Side-chain variations in a minibinder against phosphopantetheine adenylyltransferase

The target is phosphopantetheine adenylyltransferase from the Terrabacteria group.

Target sequence: MLRAIYPGSFDPVTNGHLDVIRRSSKMVDELIVGVLNNNAKMPLFSVEERVRMLEEVTKDIPNVRIYPFDGLLIDFAAKMEAGVVIRGLRAITDFEYELQMSQTNHKLNPDVETIFLTTSIEYSYLSSTTVKEIASYGGDITQFVPEAVVGKLEQKMKEKRRV

Starting binder sequence: GIDQAIRDLEELERSSRRKGLDAIVRLSKVLINLSKTVKAESTPDDIAEFVVSNNEVIAQSEALNRDPARARREAIVLIVELNGVHRNV

Predicted starting complex, target first:
Amino acid sequence: MLRAIYPGSFDPVTNGHLDVIRRSSKMVDELIVGVLNNNAKMPLFSVEERVRMLEEVTKDIPNVRIYPFDGLLIDFAAKMEAGVVIRGLRAITDFEYELQMSQTNHKLNPDVETIFLTTSIEYSYLSSTTVKEIASYGGDITQFVPEAVVGKLEQKMKEKRRV
Amino acid sequence: GIDQAIRDLEELERSSRRKGLDAIVRLSKVLINLSKTVKAESTPDDIAEFVVSNNEVIAQSEALNRDPARARREAIVLIVELNGVHRNV
């Protein structure tokens, strides 16, 4: 069985993330979308909220599973018996950082390989940070995130603006 | 074309499995699965572009298969380039 992990914060999941999920699900027998539970980053959505949004937007993809994780990616990969890590490359991606991390992960566990997928040109400049910034000013986010995410992000930004 | 690339990758997978080169086995399986998807869902022009774009990765993997000591020592970097077949999804 060829199993891969697509790790990230997904705070929230964007159409760029979903593009990578759909494409990578066709490359493997099972795709684990790993939601990083990193409390130090103070995410906009709780890990539970992010997992739930991912489950909703991937429910039509039968070989995709969503799991939270904390700690080292290579430990999670070993736990899930995944030999491949998938990373998306965008025009704004720090490729040298991503390459360094992939080499470090391989040194820590040589049984794990990293595959980089180039994203669709449509999403090459899209990040969760950019989406959150647009939403914080009341901008239209509907072309950047799945429909299931739109209301949740708008509601979260209304709550923050009251502070 | 793409049928020959798939056959070459299938042989690369089998050869790499016999040599215990697990990294190349996994990468070959990824490329085989992707190639079959591209073959089934893409236009002939996009298929041809995919084959050209990924020939270097295939050649590098074959070279590592011929040099097992290097293959076991070095991390393999695979960048999968998808032609723009899904840009209007």

All structures and binding effects here are computed predictions, and experiments might show otherwise.

1. V80I lengthens a branched side chain in the binder's first strand. The starting design, which serves as the first template, has no reliably placed complex, so Val80 has no assignable contacts. Think of V80I as a predicted upgrade to binding. Ile80 rests against target Ile115 and Leu117, and its backbone hydrogen-bonds to the backbones of target Phe116 and Thr118, pairing the binder's strand with one of the target's. The extra carbon probably fills out the nonpolar contact and helps hold the strands in register. The variant becomes the template.

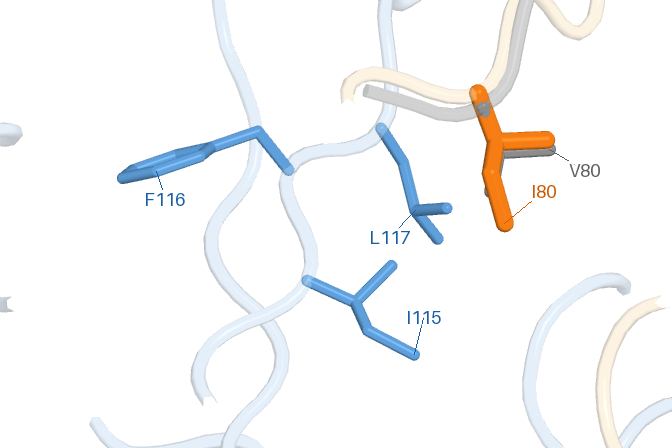
V80I beside target Ile115, Phe116 and Leu117, with the old side chain in gray, the new one in orange and target residues in blue. In every panel, a dashed line is a polar contact in that particular model; the discussion ignores those that don't recur across predictions.

2. I80Y puts an aromatic ring at the same position, where isoleucine lies against target Ile115 and Leu117. Grafting I80Y onto the template greatly loosens its predicted grip. No dependable binding arrangement remains. Tyrosine is probably too bulky for the space beside the paired strands. Of the three residues compared here, the middle-sized isoleucine does best, and it stays.

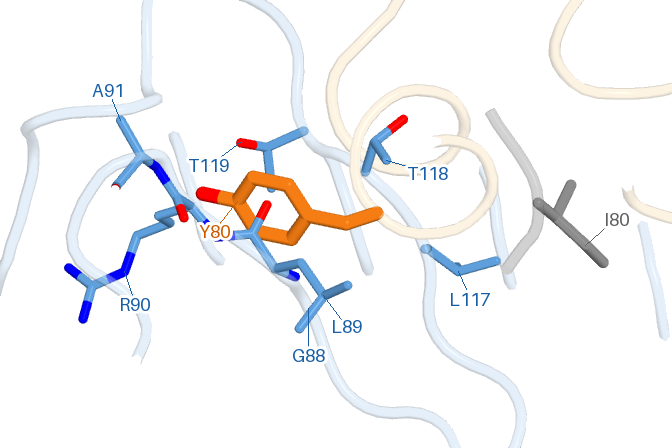
I80Y laid onto the template's pose, among target Gly88, Leu89, Arg90, Ala91, Leu117, Thr118 and Thr119.

3. S61L replaces a serine in the binder's third helix that makes no lasting contact with the target. With S61L, the design likely ranks above the template in predicted binding. Leu61 makes no lasting contact either, although binder Leu27, in the second helix, now leans on target Glu113. The benefit seems indirect: leucine favors helices more than serine does and may steady the fold that presents the binding face. The template now carries V80I+S61L.

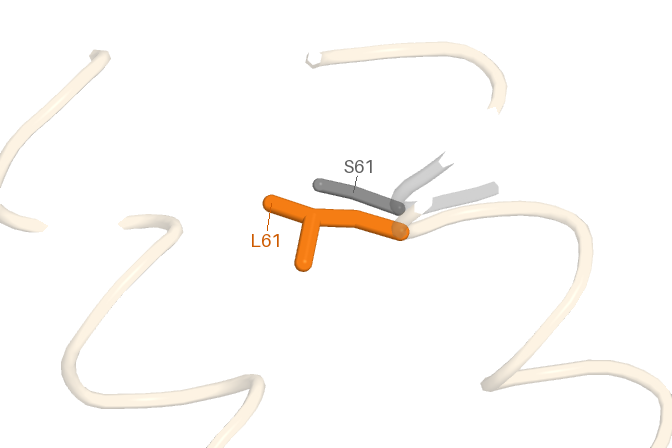
S61L, with no target residue near enough to be drawn.

4. A75N adds an amide in a binder loop, where alanine sits against target His106. A75N likely makes the binder neither tighter nor looser than the template, according to the prediction. Asn75 keeps the His106 contact and forms a hydrogen bond to target Ser102. A polar group must give up bonds to water to make such a link, which may explain why so little is gained. The template keeps Ala75.

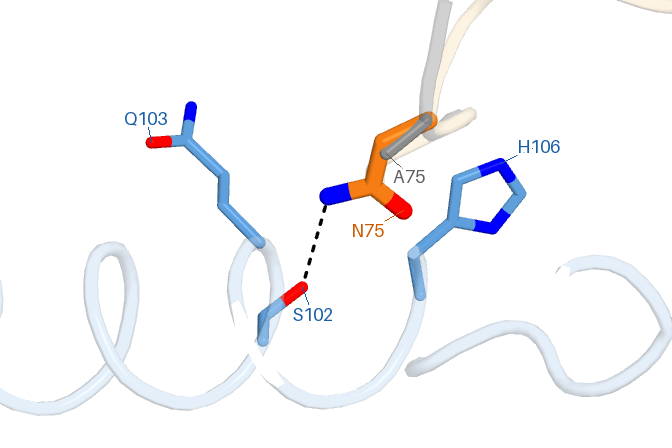
A75N with target Ser102, Gln103 and His106.

5. L82E places a negative charge in the loop after the binder's first strand. Leu82 lies against target Arg23 and Leu117 and has backbone hydrogen bonds to Arg23 and Thr118. L82E leaves the design a far weaker predicted binder, with no well-defined position on the target. In this template, the loss of leucine's nonpolar contacts may unsettle the end of the strand, and the nearby arginine evidently does not compensate by attracting the glutamate. The template is unchanged.

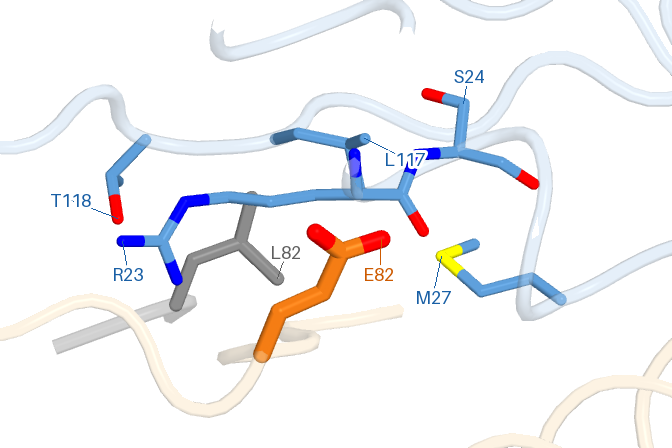
L82E laid onto the template's pose, near target Arg23, Ser24, Met27, Leu117 and Thr118.

6. H86Y enlarges a ring in the binder's second strand, where histidine has no persistent partner on the target. Think of H86Y as a large downgrade to predicted binding. The variant cannot be placed with confidence, and direct contacts do not explain why. Tyrosine may disturb the way this strand sits within the binder. His86 is retained.

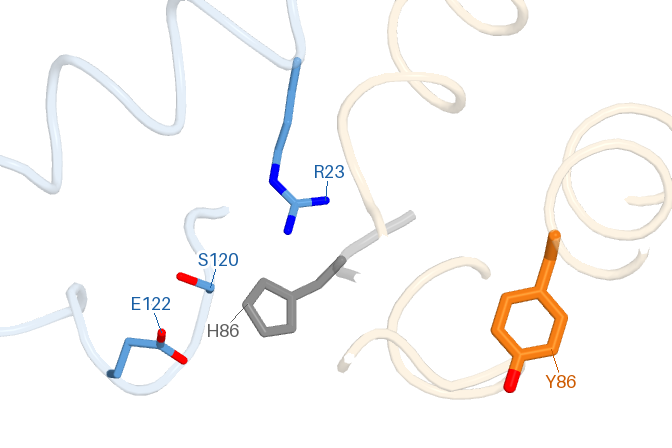
H86Y laid onto the template's pose, with target Arg23, Ser120 and Glu122.

7. D46E+A75N+L82E combines the two loop mutations with a longer acidic side chain in the third helix. In the template, Asp46 has no regular target contact, Ala75 touches target His106, and Leu82 touches target Arg23 and Leu117. Grafting the three onto the template sharply loosens its modelled grip, and no reliable complex emerges. The result resembles that of L82E alone, which makes that mutation the likeliest cause, though the effect of D46E is not separated out. The combination is set aside.

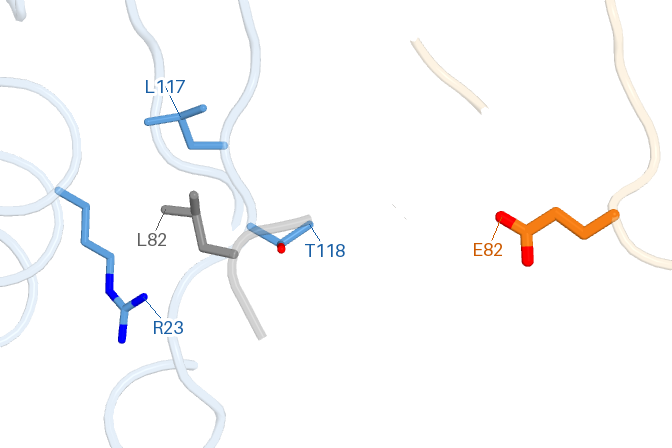
L82E from D46E+A75N+L82E, laid onto the template's pose beside target Arg23, Leu117 and Thr118.

8. N83V puts a branched nonpolar residue in place of a binder loop asparagine that only grazes target Thr119. Predicted binding deteriorates steeply versus the template, and the binder loses its defined placement. So faint a contact hardly accounts for the loss. Asparagine readily adopts turn conformations that valine resists, so the mutation may distort the loop between the binder's strands. Asn83 stays.

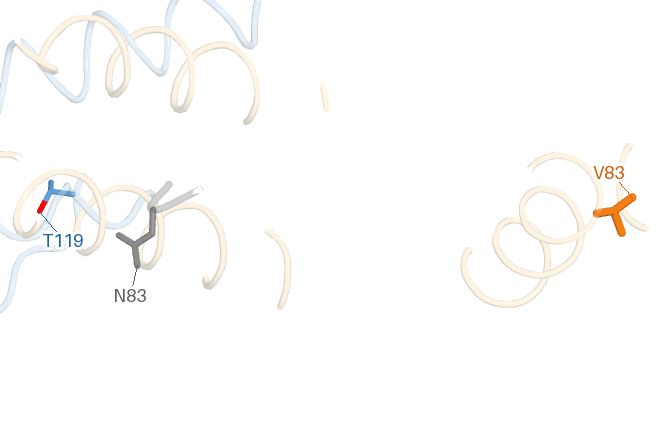
N83V laid onto the template's pose, next to target Thr119.

9. A75N+L82E+R87L combines the loop mutations of trial 7 with the removal of a positive charge from the second strand. In the template, Ala75 touches target His106, Leu82 touches target Arg23 and Leu117, and Arg87 has no regular target contact. With these mutations, the design likely ranks far above the template in predicted binding. Asn75 hydrogen-bonds to target Ser102 and lies against Gln103 and His106, Glu82 only brushes target Thr118, and Leu87 has no lasting target partner. Elsewhere, binder Arg26 meets target Val84, binder Lys29 meets target Leu2, and binder Leu78 gains a backbone hydrogen bond with target Thr114, while binder Thr37 loses its contact with target Lys26. These scattered changes suggest that the binder settles a little differently and no longer depends on Leu82. R87L may enable that shift, but it is not tested alone, and trial 7 also differs at position 46, so the credit belongs to the combination. All three mutations join the template.

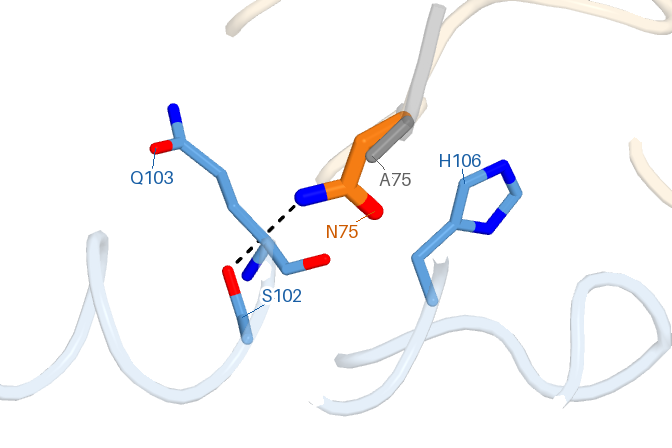
A75N from A75N+L82E+R87L, with target Ser102, Gln103 and His106.

10. L27Y introduces a ring into the binder's second helix, where leucine nestles against target Glu113 and Ile115. L27Y is predicted to make the design a much looser binder than the template. No trustworthy arrangement of the two chains remains. Target Ile115 also supports binder Leu78 and Ile80, so a long, rigid tyrosine probably crowds a spot where the binder's helix and strand converge. Leu27 is kept.

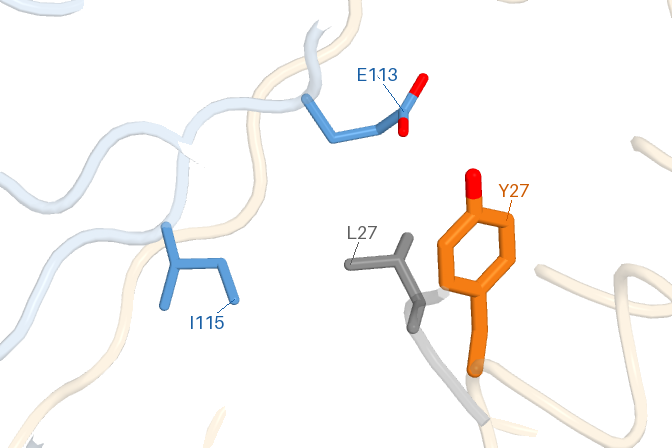
L27Y laid onto the template's pose, against target Glu113 and Ile115.

11. D22N neutralizes an aspartate in the second helix that lies close to another negative charge, target Asp111. D22N leaves the design about as good a binder in the prediction. Asn22 hydrogen-bonds to Asp111, and binder Arg26 gains a salt bridge with the same residue. The local electrostatics look more favorable, but water may already screen the repulsion and compete with the new bonds. The template keeps Asp22.

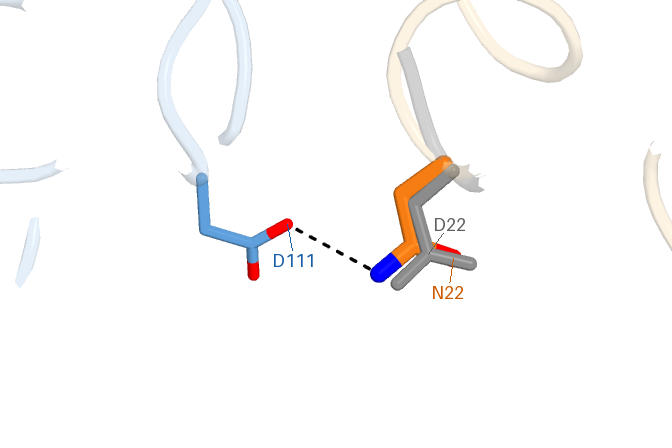
D22N beside target Asp111.

12. K29I exchanges a lysine in the second helix, which rests on target Leu2, for a purely nonpolar residue. Think of K29I as roughly neutral for predicted binding. Ile29 rests on the same leucine. The hydrocarbon stretch of lysine probably supplies as much nonpolar surface as this contact can use. The mutation is not carried forward.

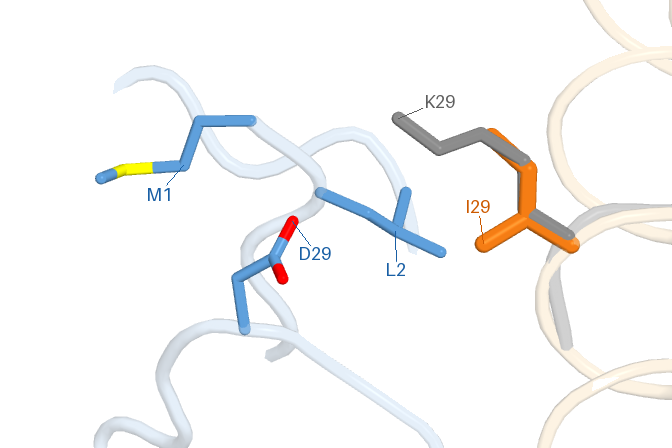
K29I with target Met1, Leu2 and Asp29.

13. D22T substitutes a small hydroxyl-bearing residue for the binder aspartate near target Asp111. Grafting D22T onto the template leaves its computed grip essentially unchanged. Thr22 scarcely reaches Asp111, while binder Arg26 again forms a salt bridge with it. Two different neutral residues thus give the same result, suggesting that the like-charge pair costs little. Asp22 remains.

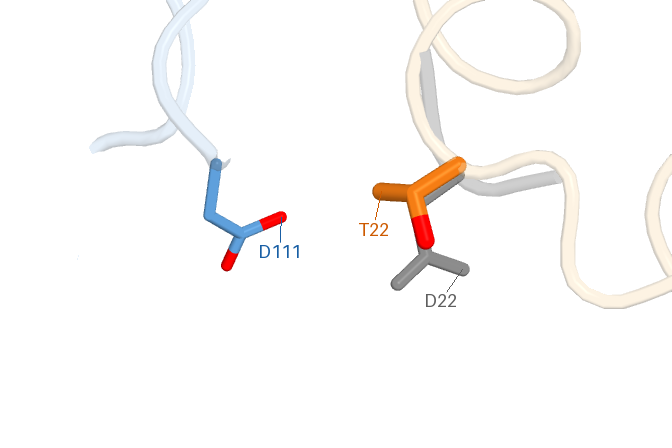
D22T beside target Asp111.

14. E74Y replaces a binder loop glutamate that makes only glancing contact with target His106. Predicted binding deteriorates severely versus the template, leaving no well-determined complex. The old contact is too slight to explain this. The ring may crowd the neighboring target surface or alter the loop that leads into the binder's first strand. Glu74 is retained.

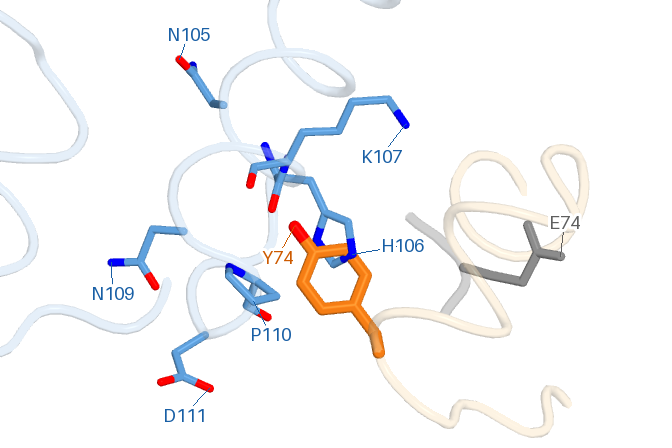
E74Y laid onto the template's pose, near target Asn105, His106, Lys107, Asn109, Pro110 and Asp111.

15. K29W+E41A+V77L alters the second helix and the first strand together. Binder Lys29 rests on target Leu2, binder Glu41 forms a salt bridge with target Lys26, and binder Val77 lies against target Phe116. With these mutations, the design likely ranks far below the template in predicted binding. Its position on the target becomes uncertain. Tryptophan may be too large for a site that accepts lysine and isoleucine, alanine cannot keep the salt bridge, and leucine favors strands less than valine does. The trial cannot distinguish among these causes, and the template stands.

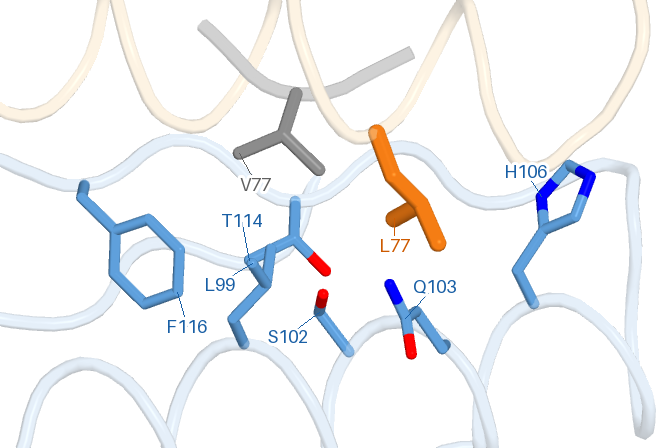
V77L from K29W+E41A+V77L, laid onto the template's pose among target Leu99, Ser102, Gln103, His106, Thr114 and Phe116.

The best design of the series is that of trial 9, which carries V80I+S61L+A75N+L82E+R87L. It ranks far above the starting design in predicted binding, and its interface is modelled with confidence.

Final binder sequence: GIDQAIRDLEELERSSRRKGLDAIVRLSKVLINLSKTVKAESTPDDIAEFVVSNNEVIAQLEALNRDPARARRENIVLIIEENGVHLNV

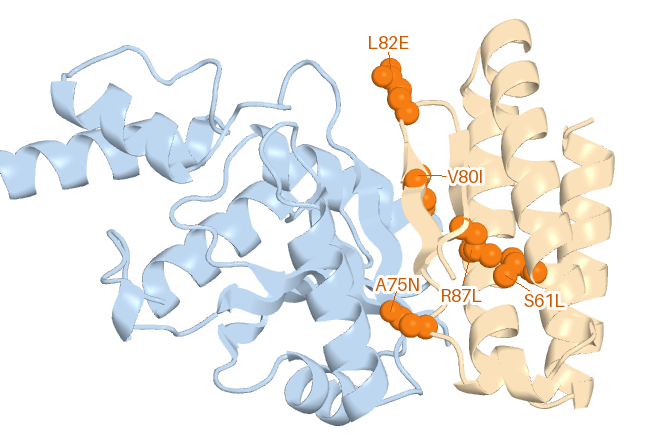
The whole final complex, with the target in pale blue, the binder in pale orange and the side chains that differ from the start as orange spheres.

The predictions favor a binder that pairs a strand with target Thr114, Phe116 and Thr118 through backbone hydrogen bonds and covers the adjoining surface with nonpolar side chains. Binder Val77 and Ile79 meet target Phe116, with Ile79 also reaching Phe95. Binder Leu78 and Ile80 meet target Ile115, with Ile80 also reaching Met27 and Leu117. Size appears to matter at position 80, where isoleucine is preferred to both valine and tyrosine.

The binder's second helix supplies most of the remaining interface. Its aliphatic Leu27, Val30 and Leu34 between them cover target Ile115 and Met27, and its Asn33 hydrogen-bonds to the Met27 backbone. Salt bridges flank this patch, from binder Arg26 to target Glu113 and from binder Glu41 to target Lys26. The periphery is more tolerant: binder position 22 accepts aspartate, asparagine or threonine, position 29 lysine or isoleucine, and position 75 alanine or asparagine, and an added polar bond brings no clear predicted gain by itself.

The predictions also favor leucine at binder position 61, away from the target, and Asn75, Glu82 and Leu87 as a set, although L82E alone is strongly disfavored. They argue against tyrosine at positions 27, 74, 80 and 86, valine at position 83, and the combination K29W+E41A+V77L. Several of these sites hardly touch the target, so a lack of contacts does not make a position safe to change.